A binder for this site on the D,D-heptose 1,7-bisphosphate phosphatase from Planctomycetota faced a mixed chemical problem. It had to cover exposed leucines and tyrosines on helices and a strand, while accommodating the acidic and basic side chains around them.

Target sequence: MTHRQQQAAFLDRDGTVIEDAGYLATLDDIRFLPGAILAIKRLNDAGFLVVIATNQSGVARGYFSESFVLDVHEAMNRQLRSHGAHFDGLYYCPHHVDGSVAEYSRPCECRKPKTGMFQLATRLLGPFSQPSYMFGDRESDMEFARSADLRPCFIGSHRPEIGDVFCHAASLADAVDFVFTAR

Starting minibinder, 93 residues: MISLEEFVEIVKKGIEENNELFLEVPEEEFKEWAKELYNILVEEGSEAVKSEEFKKELRVFMYRVANGDFEYAFKKQKKLLKYLFKKVKEAEK

A model of the two together, with the target as the first chain:
Amino acid sequence: MTHRQQQAAFLDRDGTVIEDAGYLATLDDIRFLPGAILAIKRLNDAGFLVVIATNQSGVARGYFSESFVLDVHEAMNRQLRSHGAHFDGLYYCPHHVDGSVAEYSRPCECRKPKTGMFQLATRLLGPFSQPSYMFGDRESDMEFARSADLRPCFIGSHRPEIGDVFCHAASLADAVDFVFTAR
Amino acid sequence: MISLEEFVEIVKKGIEENNELFLEVPEEEFKEWAKELYNILVEEGSEAVKSEEFKKELRVFMYRVANGDFEYAFKKQKKLLKYLFKKVKEAEK
Repeated sequence: MTHRQQQAAFLDRDGTVIEDAGYLATLDDIRFLPGAILAIKRLNDAGFLVVIATNQSGVARGYFSESFVLDVHEAMNRQLRSHGAHFDGLYYCPHHVDGSVAEYSRPCECRKPKTGMFQLATRLLGPFSQPSYMFGDRESDMEFARSADLRPCFIGSHRPEIGDVFCHAASLADAVDFVFTAR
Repeated sequence: MISLEEFVEIVKKGIEENNELFLEVPEEEFKEWAKELYNILVEEGSEAVKSEEFKKELRVFMYRVANGDFEYAFKKQKKLLKYLFKKVKEAEK
């Protein structure tokens, strides 16, 4: 049986897939953005590997544990699966140099825009066929995309001054629709 | 068949003598070490391995192994090994 390399869709979490609650600290505050679950299902059905890559400096700041980050990702994946969708990889960076928890308050290679999470995902799930995409609502996501040779897709009603992107849309759903129609 | 003490000592020596060696260990071999550590902590555990703090650290370790983050998994197992060494020393008395 032959194996084909798959395209990847890297997604930021907060402000892209779920509402940005600041430092999300309870599972009851998980709110999928409108159309996000369907957009992920469309990516799944089209054969994309769907990978979360999120900066979670709340761990370094002592607001929650890494275990809690895993709880959030499990809850999100459970809700996706109840709608026939799923994530193929879930990566987070718990570090921030300005944090208060010594274990996490140090330089790292995983905090976006550095590409450590992309490199880990590639090692386990890749190599990925081109083109592959990064969807995010911050400048650091677009820089991450360029450094990893992913097409940058910016999510937001207003575009920051960050250089060229492949796609700018108000939501993940609109950005995914653009990707499928621009083929 | 290796004992709990032998497994802990092998991993401890690898960490203390050459972290670079653990980073160069083939992925499958490191997965087997992580699986053995998990089995020791869960299946041969005492009331001490049931602490919520220890369970949280073990869960993060297994997540890192499952997602191929072996450098971070290796660093994270330090807490787990300290706990195992304490348990082994208590059993010797």

All structures and outcomes here came from computational prediction, and none was measured at the bench.

The starting binder relied mostly on helix 4. Its Y63 lay against target L70 and Y92, its R59 paired with target D71 and E74, and its R64 paired with target E66. The following loop and helix 5 reached target Y91, L120, R123 and E103. Each mutant was built on the best design so far and compared with it, and substitutions always refer to the binder.

The first mutant combined K56M, R59H, Y63S and K76E, and predicted affinity was far lower. It could not be placed reliably on the target. In helix 4, K56 had touched target S67, R59 had made salt bridges and Y63 had covered hydrophobic surface. In helix 5, K76 had paired with target E66 and E103. Losing positive charge and an aromatic ring plausibly hurt, though no single substitution could be blamed.

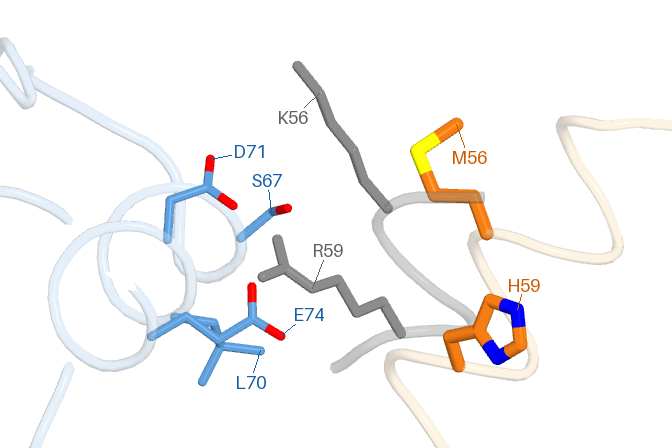
R59H and K56M laid onto the earlier pose near target S67, L70, D71 and E74, with old side chains gray, new ones orange and target residues blue. Here and below, any dashes link polar atoms that lie close in one sampled model; a bond that most other predictions lack is treated as absent in the text.

With Y63F, R64G and N67T, the modelled interface deteriorated sharply, and the binding geometry was uncertain. Phenylalanine lacked the hydroxyl that probably made Y63's hydrogen bond to the target L90 backbone. Glycine removed the salt bridge to target E66 and may have loosened helix 4, while threonine replaced a loop residue that had touched target Y91.

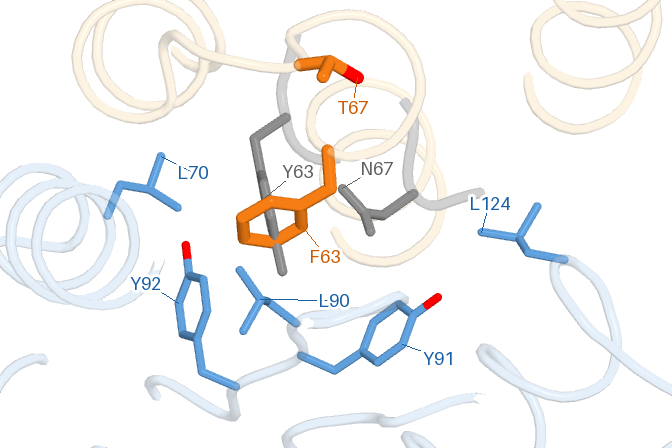
Y63F and N67T beside target L70, L90, Y91, Y92 and L124.

E27D, N67I and K79R came out behind in the prediction. Of the original residues, only N67 had made a substantial contact, with target Y91. K79 had grazed target E103, and E27 had no lasting partner. A branched side chain may have suited the loop poorly, but without a dependable pose that remained a guess.

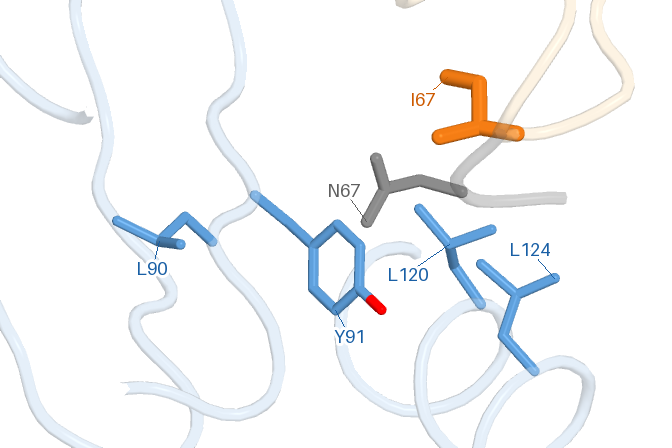
N67I near target L90, Y91, L120 and L124.

Predicted affinity also decreased with L23A, N67S, F70Y and K76A, and the model settled on no trustworthy arrangement. L23 had made no steady contact, whereas N67 and F70 had rested against target Y91 and R123. Alanine could not keep K76's salt bridges, one possible cost among several. The starting design remained the best so far.

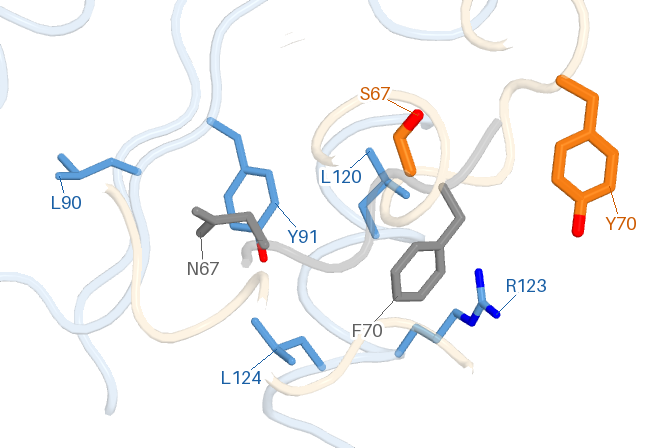
N67S and F70Y laid onto the earlier pose near target Y91, L120 and R123.

For F22K, R59K, D69N and F70T, predicted affinity was higher, and the binder shifted on the target. K59 kept the arginine's contacts with target L70, D71 and E74 but gave up its hydrogen bonds to S67. Loop position 69 moved from target L120 to L124, and position 70 from target R123 to L90. K22 made no steady contact.

Elsewhere, binder F74 reached target H73 and binder E71 paired with target R81, while binder N67, Y72 and K76 lost contacts. Removing a charge beside a leucine and shrinking position 70 may have allowed a better seating, although the effects could not be separated. All four substitutions were carried forward.

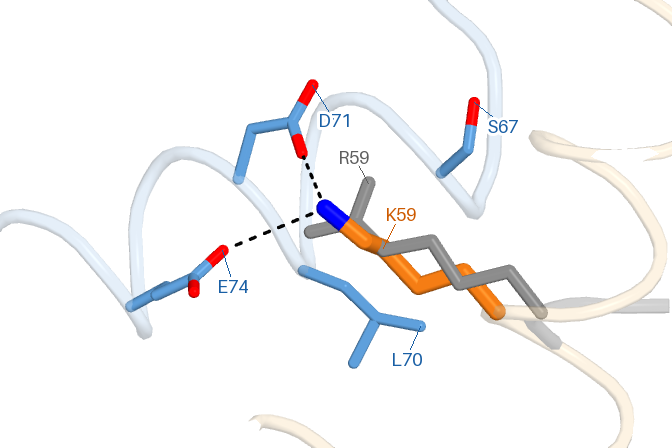
R59K beside target S67, L70, D71 and E74.

Adding N18D and E36K improved the modelled interface, and both were kept. In helix 2, E36 had sat close to the like charge of target E103, and lysine turned that pairing into a salt bridge. This was the likelier explanation, since position 18 had no stable target contact before or after. Binder F74 also gained contact with target L70.

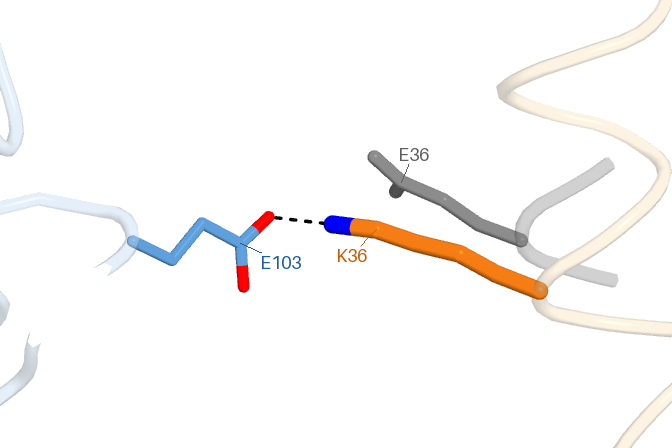
E36K beside target E103.

V25I alone came out ahead in the prediction and was retained. Neither side chain at this loop position engaged the target steadily, though binder N67 gained a hydrogen bond to the target L120 backbone. The extra carbon may have adjusted the binder's internal packing, but the contacts offered no direct explanation.

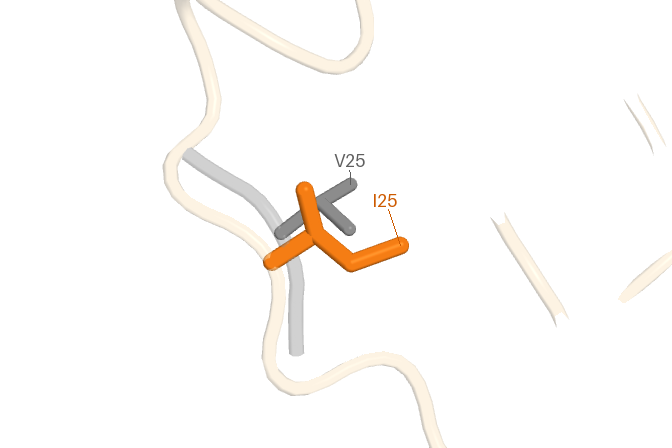
V25I, with no target residue close enough to be drawn.

With E57A, A73L and K76N, predicted affinity increased, giving a new best design so far. None of the replaced residues had a steady target contact by then. The longer L73 in helix 5 reached target L70, while A57 and N76 found no partner. Binder Y63 also picked up target Y91. Fuller burial of the target's exposed leucine was a plausible source of the gain.

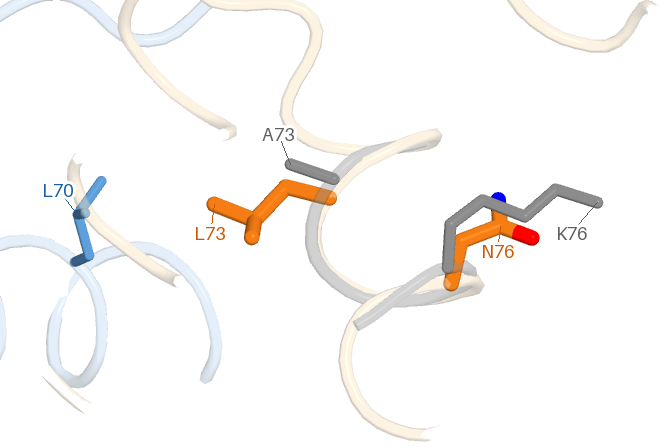
A73L and K76N with target L70.

The mutant carrying A34V, K59R and Y72E fell far behind in the prediction and had no reliable placement. K59 had lain against target L70 and paired with D71, while A34 and Y72 had no persistent partners. Arginine had made those same contacts in the starting design, so disturbed packing within the binder was also a candidate.

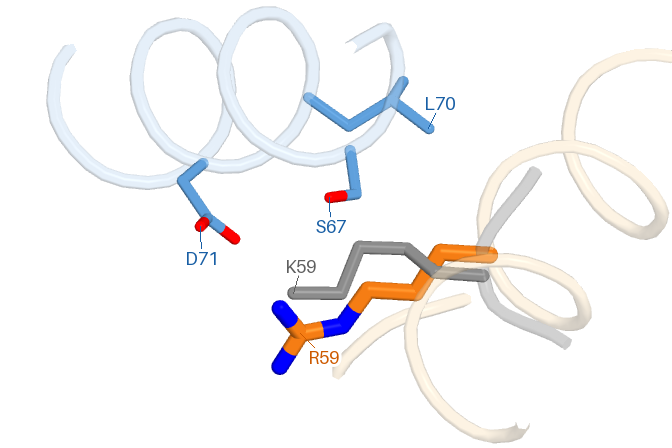
K59R laid onto the earlier pose near target S67, L70 and D71.

N69A left predicted affinity about the same and was not adopted. Alanine touched target L124 as asparagine had, suggesting that this loop contact did not need the amide.

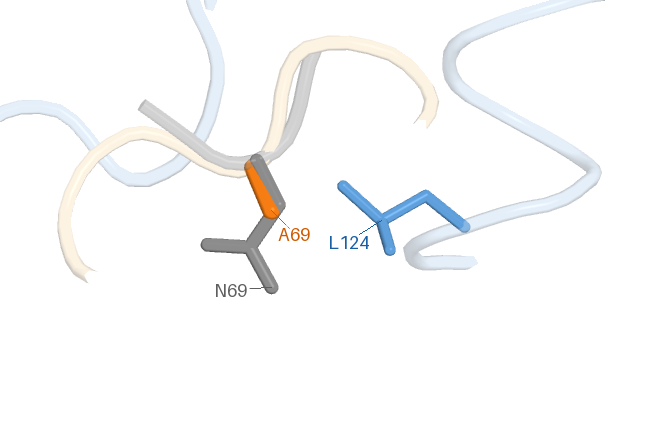
N69A beside target L124.

The modelled interface improved with K31E, A66T and N67E, and all three were carried forward. N67 had touched target R123 and made a backbone hydrogen bond to target Y91. E67 instead lay along target L120 and formed a salt bridge with R123, a reasonable fit for a short carbon chain ending in an acid. Position 66 still only brushed target L124, and position 31 had no lasting contact. Binder Q77 gained a hydrogen bond to target E74.

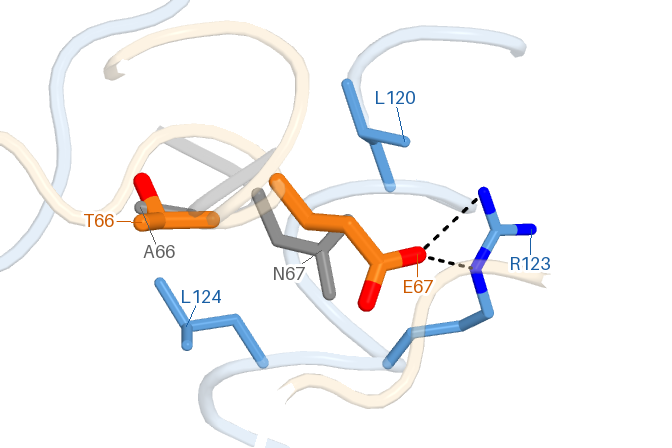
N67E and A66T near target L120, R123 and L124.

E67K with Q77L produced no appreciable change in predicted affinity and was not kept. K67 still lay against target L120, but the R123 salt bridge disappeared, as did position 77's hydrogen bond to target E74 and binder K59's contact with target L70. Those interactions therefore looked dispensable, which cautioned against crediting the previous gain to the salt bridge alone.

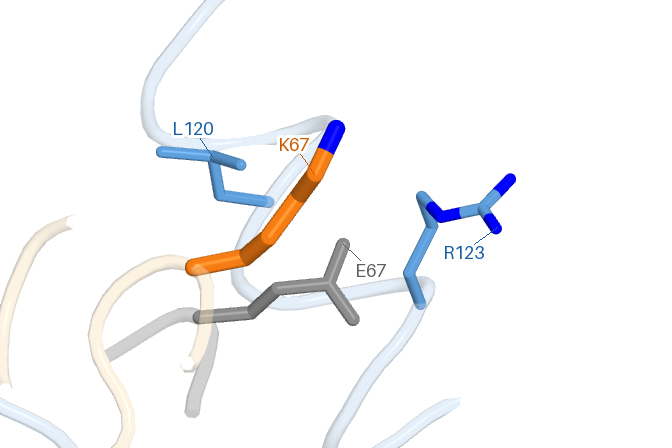
E67K beside target L120 and R123.

Predicted affinity was lower for E67A with F74Y. A67 lost the salt bridge but still touched target L120 and made a backbone hydrogen bond to target Y91. In helix 5, F74 had rested on target H73 and E74, whereas tyrosine left H73 and hydrogen-bonded to the backbone at target L70 and E74. Binder L73 lost target L70, and binder Y63 switched its hydrogen bond from the target Y92 backbone to that of L90. The new polar contacts apparently did not repay the disturbed packing.

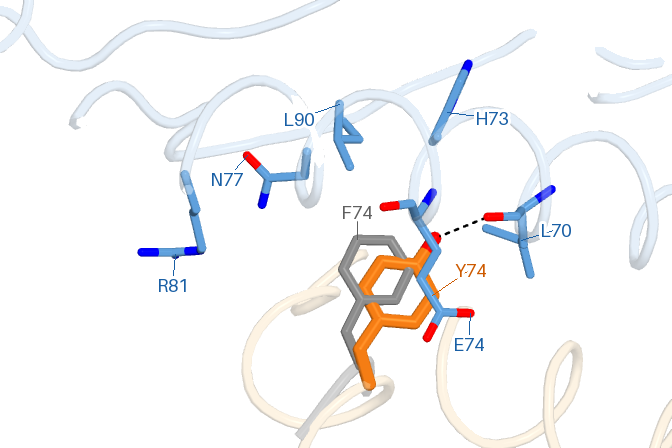
F74Y near target L70, H73 and E74.

K59I with V60M made the modelled interface deteriorate severely, and the binder took a different pose. I59 could not pair with target D71 and only skimmed target E66, L70 and Y92. V60 had sat against target E66 and S67, but methionine lay against target L70, Y91 and L124. Losing the charge and enlarging its neighbour may have undone the alignment of helix 4.

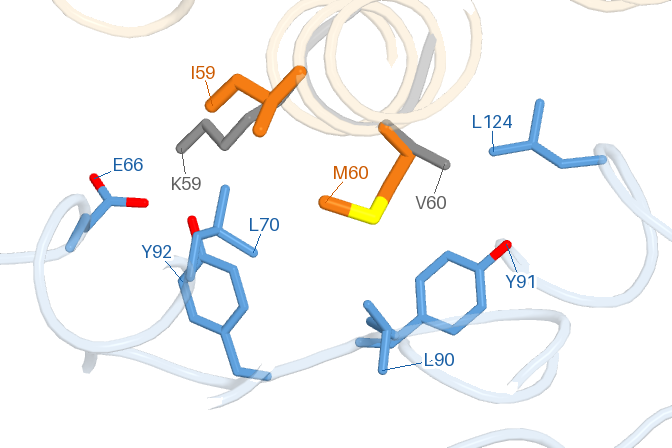
V60M and K59I near target E66, L70, Y91, Y92 and L124, with the old binder laid onto the new pose.

K59T with E71Y lowered predicted affinity. Threonine kept the contact with target L70 but lost the D71 salt bridge, and position 71 had no steady partner in either form. Binder Q77 also lost its hydrogen bond. New links from binder E29, G68 and T70 to target R123, L90 and F87, respectively, did not appear to compensate, again pointing to a positive charge at position 59.

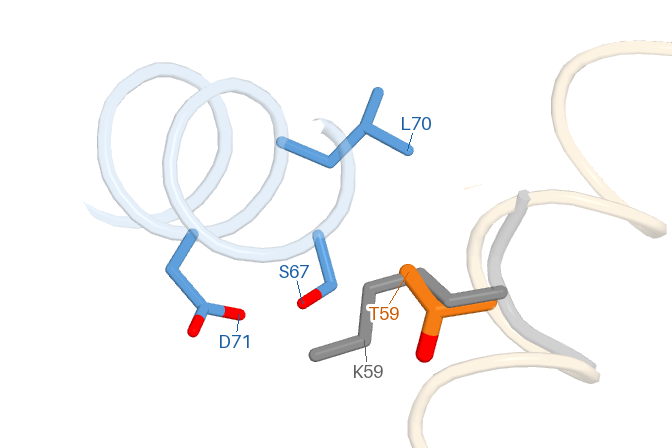
K59T beside target S67, L70 and D71.

The combination of K59R, T70Y and F74E came out behind in the prediction. R59 added a salt bridge to target E74, and Y70 extended from target L90 onto L70 and E74. However, the glutamate at binder position 74 gave up the ring's contact with target H73 and sat near the like charge of target E74, despite pairing with target R81. Binder L73 again lost target L70. Repulsion and lost packing may have outweighed the additions.

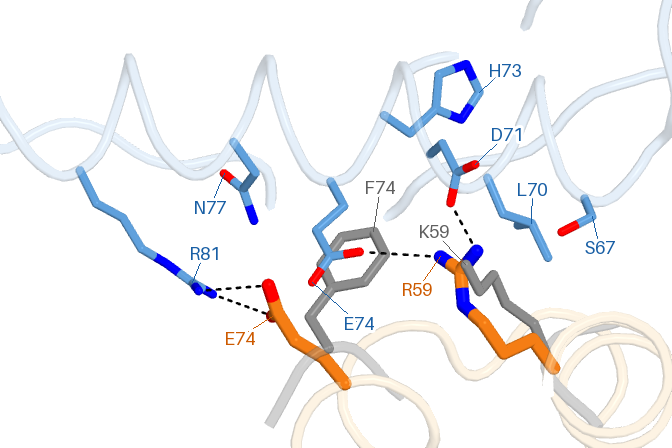
K59R and F74E near target L70, D71, H73, E74 and R81.

With V11A and F74W, predicted affinity was essentially unchanged, so neither was adopted. Position 11 had no steady target contact. Tryptophan kept target H73 and E74 and also reached N77 and L90, while binder T70 lost L90 and binder Q77 lost its hydrogen bond. The larger ring seemed to trade contacts with its neighbours.

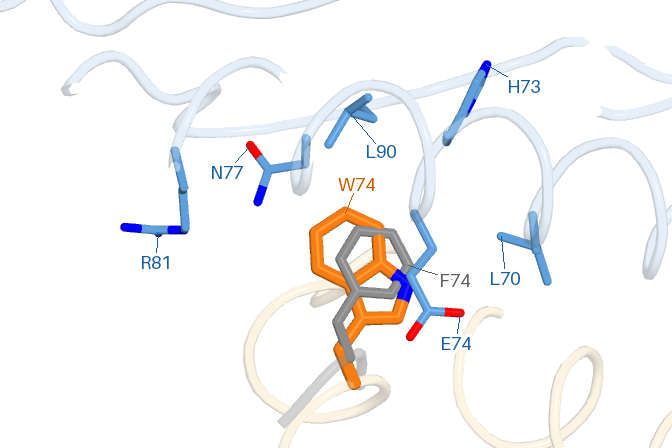
F74W near target H73, E74, N77 and L90.

The best design overall was the one completed by K31E, A66T and N67E. Its predicted affinity was far higher than that of the start, and its interface was modelled with confidence.

Final sequence: MISLEEFVEIVKKGIEEDNELKLEIPEEEFEEWAKKLYNILVEEGSEAVKSEEFKKALKVFMYRVTEGNTEYLFKNQKKLLKYLFKKVKEAEK

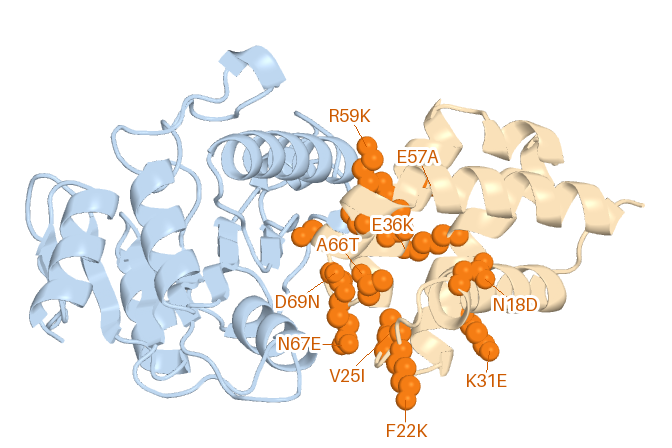
The final complex, with the target pale blue, the binder pale orange and side chains that differ from the start as orange spheres.

For this target, the predictions favored a hydrophobic centre with matched charges around it. Binder Y63 covered target L70, Y91 and Y92, supported by leucine at 73 and a compact valine at 60. Position 74 suited phenylalanine or tryptophan against target H73, with threonine at 70 beside target L90. On the acidic side, the favored design placed binder K59 against target D71, binder R64 against target E66 and binder K36 against target E103. The loop was more forgiving, accepting glutamate or lysine at 67 against target L120, and asparagine or alanine at 69 against target L124.

The changes to avoid, all inferred from mutants with several substitutions, were removing the charge at 59 or 64, replacing Y63, enlarging V60, putting an acid opposite target E74 or E103, and gaining polar contacts at the expense of packing on target L70.